# Side-chain edits in a minibinder for a BFN domain-containing protein

The target is a BFN domain-containing protein from Acidimicrobiales.

Target sequence: MVEVELVGVKVDVRTNAPVMLLQELESPRRTLPVFIGSPEASAIEIAARGLETPRPLTHDLLRDVIEVLGGSLLRVVITELKGGTFYAEMEIIQGRGPIIVSCRPSDGVALAIRTGAPMFVAEDLIDAEGVVVDEVADDEDIDAPVPNPEEIVGEFRDFLDTIKPEDFS

Starting binder sequence: GLSPEEKARRRKAFAERLMRKVYRSGSLAAVSELERLLAEKQAEAAEYRRRHGPDDVPFQRMLAFIILLFYKFEQARKKIQ

Co-folded model of the target and the binder:
Amino acid sequence: MVEVELVGVKVDVRTNAPVMLLQELESPRRTLPVFIGSPEASAIEIAARGLETPRPLTHDLLRDVIEVLGGSLLRVVITELKGGTFYAEMEIIQGRGPIIVSCRPSDGVALAIRTGAPMFVAEDLIDAEGVVVDEVADDEDIDAPVPNPEEIVGEFRDFLDTIKPEDFS
Amino acid sequence: GLSPEEKARRRKAFAERLMRKVYRSGSLAAVSELERLLAEKQAEAAEYRRRHGPDDVPFQRMLAFIILLFYKFEQARKKIQ
């Protein structure tokens, strides 16, 4: 598995649909986009910004209950994508050994941020679904002309015309 | 036709090649125009959601891809500036 950090929650302005971005700590810094719910996105953003709320949020309460029961969150692992849904596990140390609890990635991340627990993505999952964001300069042909900006834009326009929602099944 | 996995691999490969060209060009104007085009596609995705609902898996995956592309453009803008 590879260690990741939350680099942000981005909300689509047209649909108000939130997507969280989880990025590897080390090179090549692949980024996993995970569609999440609005309540969970809010819980993540509040914790990530260190904001206080008048009353504990559900994820604050969850952290408190785990602590009262003598547990501590060891790590969160995003384990698989199955049928379009991401699955995660919380590893909780309580007594002699770890307790594994299945959860939504959003709830796991919300709790990990609140507790400082490290977050991970399964290696085969980041290999399949992660996208490199910090691209390295292409030196395939060092003497090749610098790409024409208008050509770059045209290629992207053509690409966008070829993709449809049905292609994402 | 291509399998969903092959389509995803091709989109990923295209995005990587595109960004390498963007970085080589160093053009902030190109980044801005890419963002504008992507926003038009985002509006199309929003219309699709209205017809198929928010729980549609293809919509969610397409949205995630669109958001990732916006993030790539944001990072490129910061690095080029």

All structures and binding effects described here are computational predictions, not laboratory measurements.

## The target's strands and the loop around P147

The first round tests Y71R in binder helix 3, where tyrosine packs against target V7, K10, L21 and V133. Per the model, the edit probably impairs recognition of the target severely. Arginine only grazes L21, suggesting that a flexible, charged side chain cannot replace a ring on this largely nonpolar patch beside a lysine.

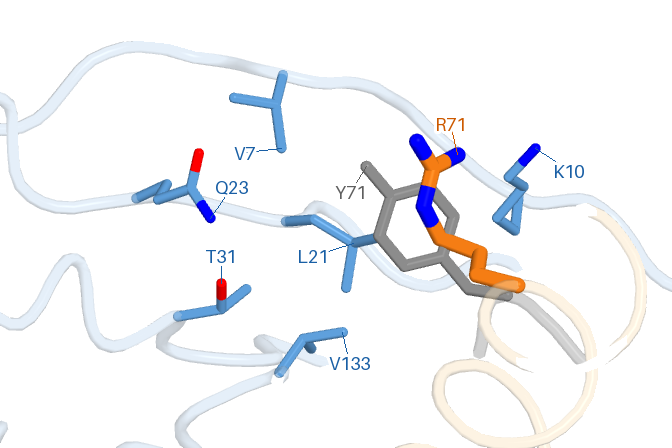
Y71R near target V7, K10, L21 and V133, with the old side chain gray, the new one orange and target residues blue. In every panel, a dashed line is a polar contact in that particular model; the discussion ignores those that don't recur across predictions.

In binder helix 1, R24F replaces an arginine that hydrogen-bonds to the backbone of target A144 and rests on P147. The edit is expected to weaken binding greatly. Phenylalanine touches V146 instead, and its inability to donate a hydrogen bond is a likely cost.

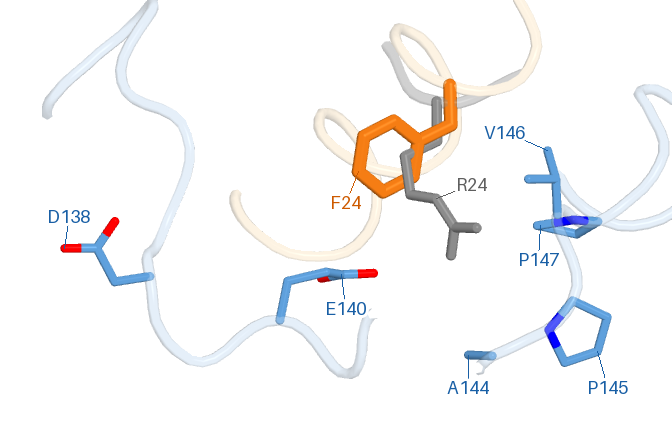
R24F near target A144, V146 and P147.

Q60H alters a helix 3 glutamine lying against target F35. Compared with the current lead, still the starting design, it produces looser predicted binding. Histidine scarcely reaches F35, perhaps because its rigid ring cannot follow the path of glutamine.

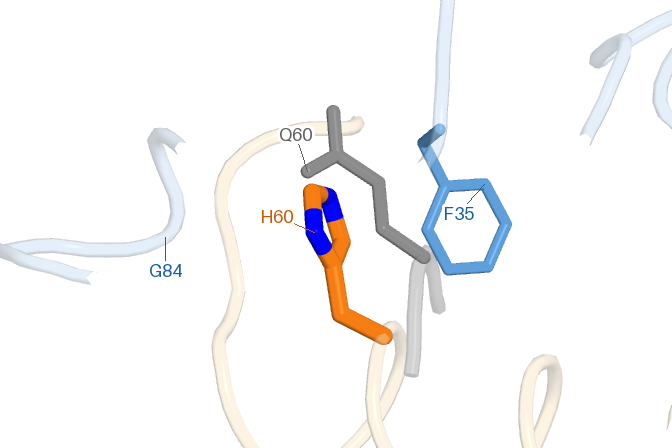
Q60H near target F35 and G84.

S27A removes a hydroxyl from the binder loop between helices 1 and 2, where serine touches target P149. With this edit, the modelled complex seems more loosely bound. Alanine keeps that contact, so local packing does not explain the decline, although binder K12 loses its contacts with target D127, G130 and V131.

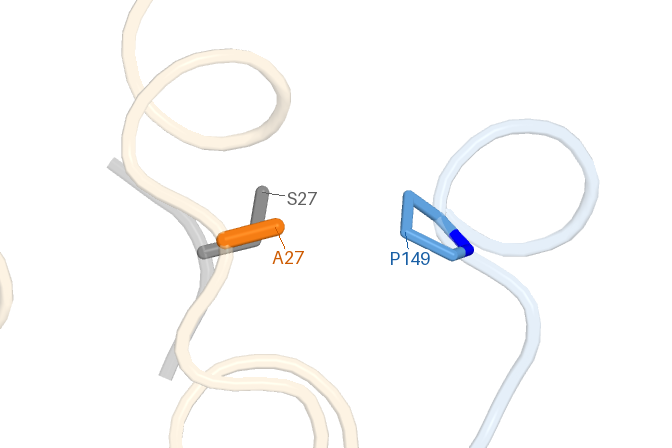
S27A beside target P149.

The next change is R24W, at the binder arginine that meets target A144 and P147. The predicted outcome for binding is a steep decline. Tryptophan packs on V146 and P147 but makes no hydrogen bond to A144. Both aromatic replacements lose that bond and the positive charge, so this loop, which follows an acidic stretch, appears to need more than nonpolar bulk.

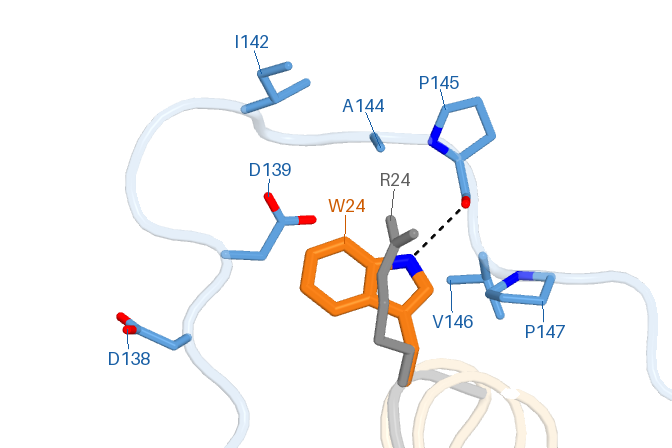
R24W near target D138, D139, A144, V146 and P147.

## Helix 2 and the surfaces near target F159, P165 and T15

S32A changes a serine in binder helix 2 that has no stable contact with the target. Per the model, it probably enhances recognition, and this design becomes the current lead. Alanine makes no stable contact either, so the interface offers no explanation. Its greater tendency to form helices may steady the binder.

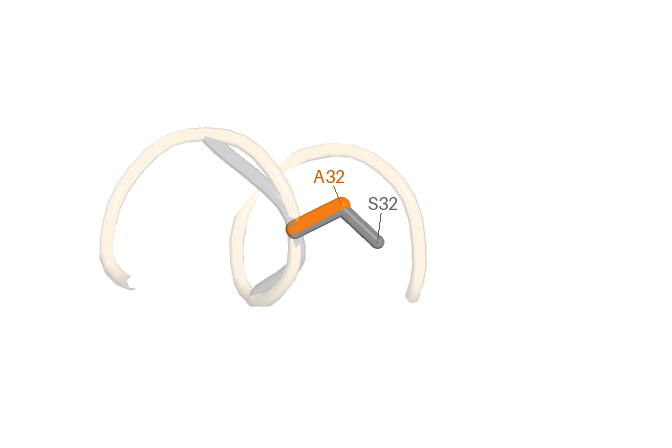
S32A, with no target residue close enough to be drawn.

F14L shrinks a helix 1 side chain that packs against target F156 and F159. The edit is expected to leave binding about as it is, and is not retained. Leucine keeps F159 but gives up F156, which suggests that an aromatic ring is dispensable here.

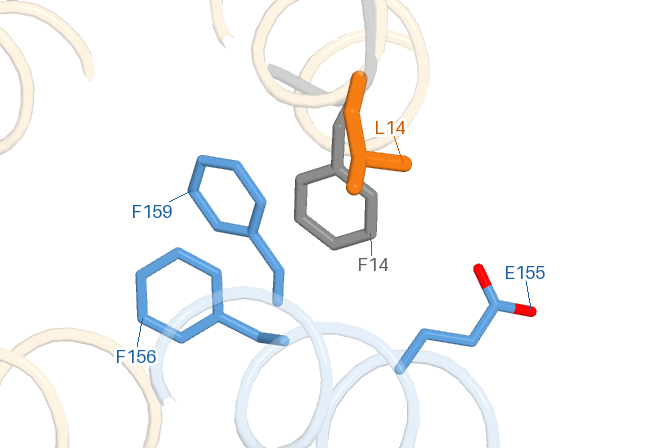
F14L near target E155, F156 and F159.

In binder helix 3, P58E replaces a proline that only brushes target P165, F168 and S169. Relative to the current lead, it produces much looser predicted binding. Glutamate packs on P165, E166 and S169, while binder R61 loses its salt bridge to target E129. An acid next to E166 may be unfavorable, and proline may also help shape the start of the helix.

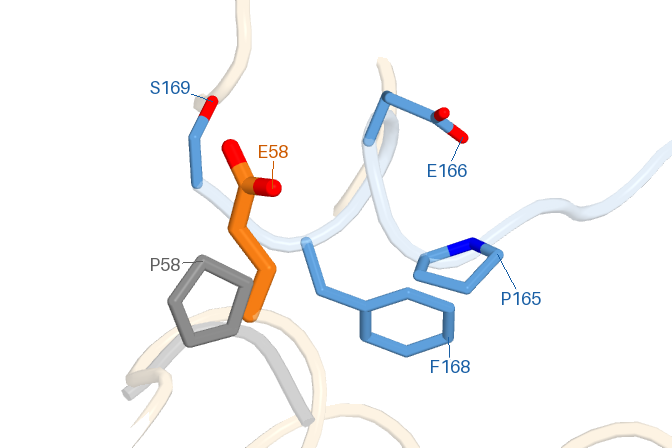
P58E near target P165, E166, F168 and S169.

F59Y adds a hydroxyl to the neighboring binder ring, which rests on target T15. With this edit, the modelled complex seems more tightly bound, and Y59 joins A32 in the current lead. Tyrosine hydrogen-bonds to T15 and packs on F35. It plausibly suits this spot by offering a polar tip to the threonine and a ring to the phenylalanine.

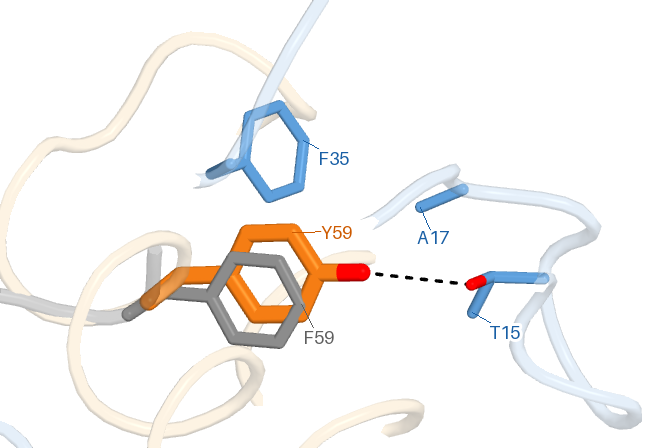
F59Y near target T15, A17 and F35.

## Helix 3 along target V131 to V133 and G84

The binder next receives K72L, at a lysine that packs on target V131 and V133 and hydrogen-bonds to the V132 backbone. The predicted outcome for binding is an improvement, and the edit is carried forward. Leucine retains only the V133 contact, while binder Y71 gains a hydrogen bond to target Q23 and loses its packing on K10. A nonpolar side chain may sit more comfortably than a charged one against this valine-rich stretch.

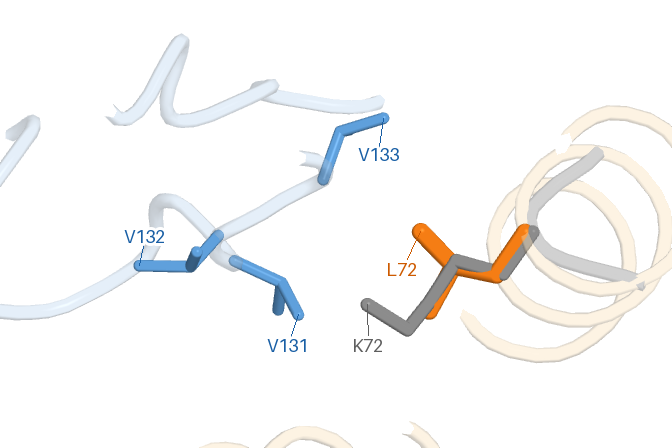
K72L beside target V131, V132 and V133.

L68Y enlarges a binder leucine nestled among target T31, P33 and V131. Per the model, the edit probably impairs recognition severely. Tyrosine loses these contacts and merely skims V9, implying that its ring does not fit the space leucine occupies.

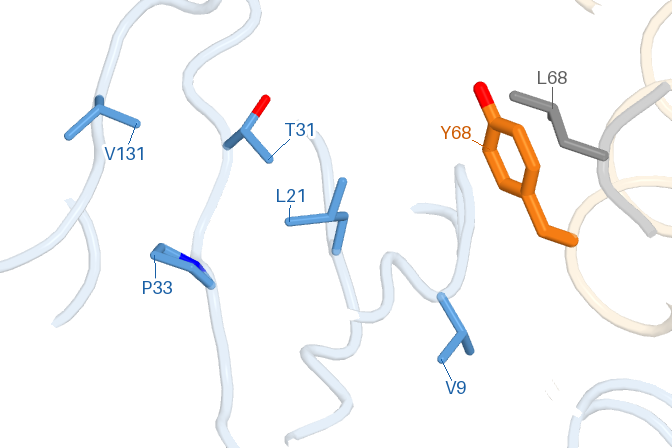
L68Y near target V9, T31, P33 and V131.

V57I lengthens a binder valine that touches target G84. It is expected to leave binding essentially unchanged, so the current lead keeps valine. Isoleucine touches the same glycine, and the added carbon apparently finds nothing more to engage.

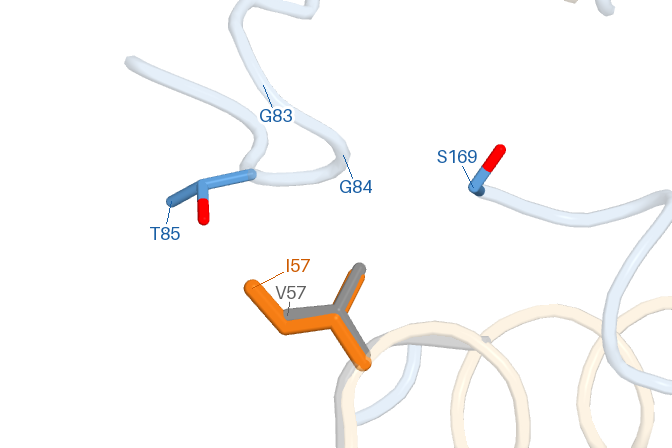
V57I near target G83, G84, T85 and S169.

L68K puts a charge in place of the binder leucine that meets target T31, P33 and V131. Against the current lead, it produces far looser predicted binding. Lysine still packs on P33 and V131 and hydrogen-bonds to the E129 backbone, but that may not repay the cost of placing a charge in a mostly nonpolar site. Together with the tyrosine result, this points to a need for a compact hydrophobic residue.

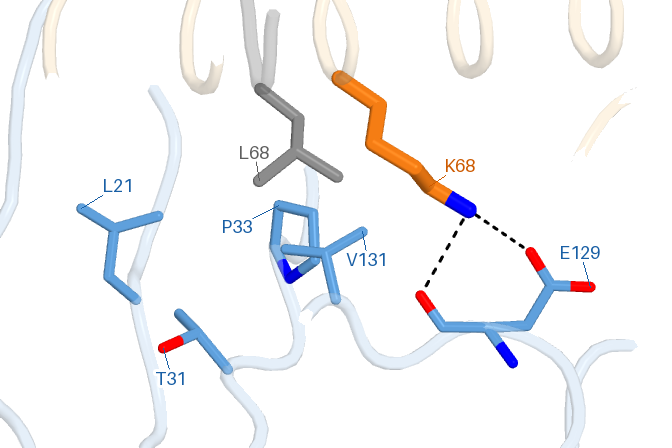
L68K near target T31, P33, E129 and V131.

## Around target F156 and K10

F73A removes a ring in binder helix 3 that packs against target F156. With this edit, the modelled complex seems more loosely bound. Alanine makes no lasting target contact, and binder F14 and L69 also lose F156. The ring therefore appears to support a wider hydrophobic cluster.

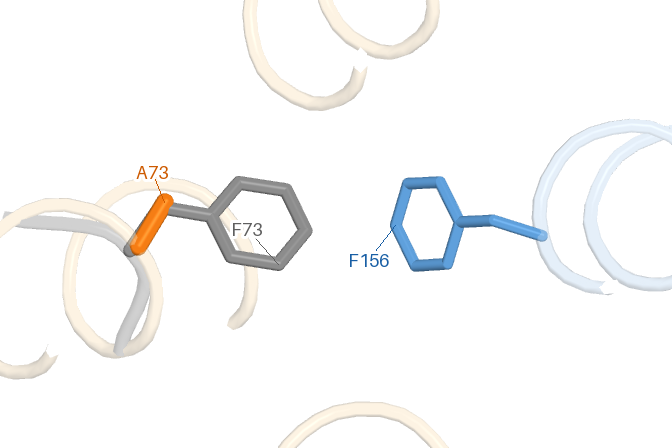
F73A near target F156.

Another change to helix 3 is I67E, where isoleucine packs on target K10, D12 and V19. The predicted outcome for binding is no real change, and the current lead stands. Glutamate keeps K10 and V19, without forming a salt bridge, and loses D12. This mixed surface may tolerate an acid because the nearby lysine offsets its charge.

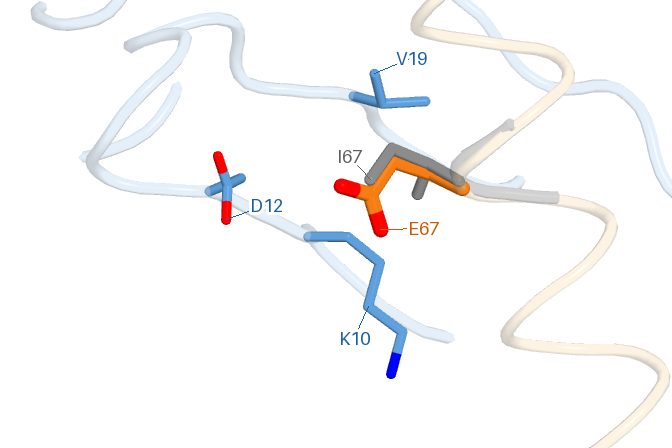
I67E near target K10, D12 and V19.

F14K places lysine at the helix 1 position whose ring contacts target F156 and F159. Per the model, it probably leaves recognition intact, and it is not adopted. Like leucine, lysine keeps only F159, so an aliphatic stretch of side chain seems sufficient here.

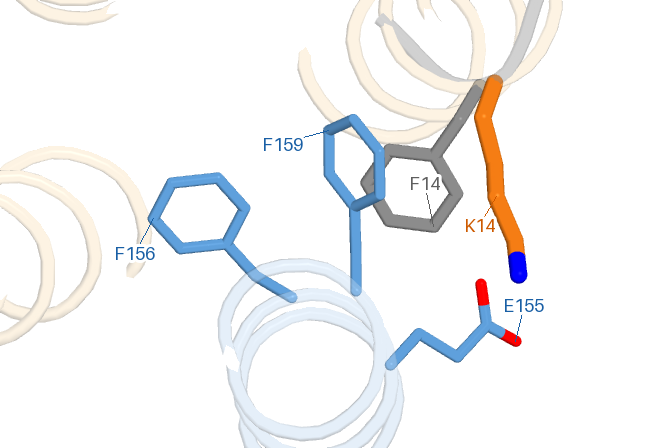
F14K near target E155, F156 and F159.

## The interface as a whole

The best design carries S32A, F59Y and K72L. It is predicted to bind far better than the starting design, and its interface is modelled with confidence.

Final binder sequence: GLSPEEKARRRKAFAERLMRKVYRSGSLAAVAELERLLAEKQAEAAEYRRRHGPDDVPYQRMLAFIILLFYLFEQARKKIQ

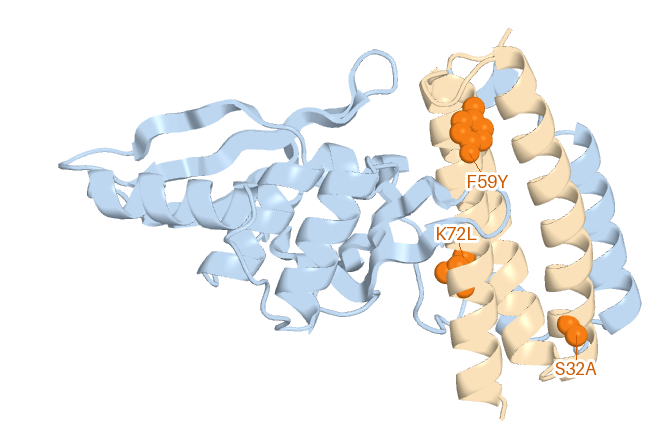
The final complex, with the target pale blue, the binder pale orange and side chains that differ from the start shown as orange spheres.

The predictions favor a binder that lays well-fitted hydrophobic side chains against the target's strands and helices. On the strand side, this means leucine at binder position 68 against target T31, P33 and V131, tyrosine at 71 against V7, L21 and V133, and leucine at 72 against V133. On the helical side, binder F73 covers target F156, together with L18, L34, L37, L38 and L69, which were not varied.

Polar groups are favored where they have a specific partner: binder R24 with the target backbone at A144 and P145, Y59 with T15, and Y71 with Q23. The models also prefer the binder's original S27, P58 and Q60, and alanine at position 32, away from the interface. Binder positions 14, 57 and 67 tolerate the replacements tried without benefiting from them.

The predictions argue against aromatic rings at binder position 24, a large ring or positive charge at 68, arginine at 71, glutamate at 58 beside target E166, and trimming F73 to alanine.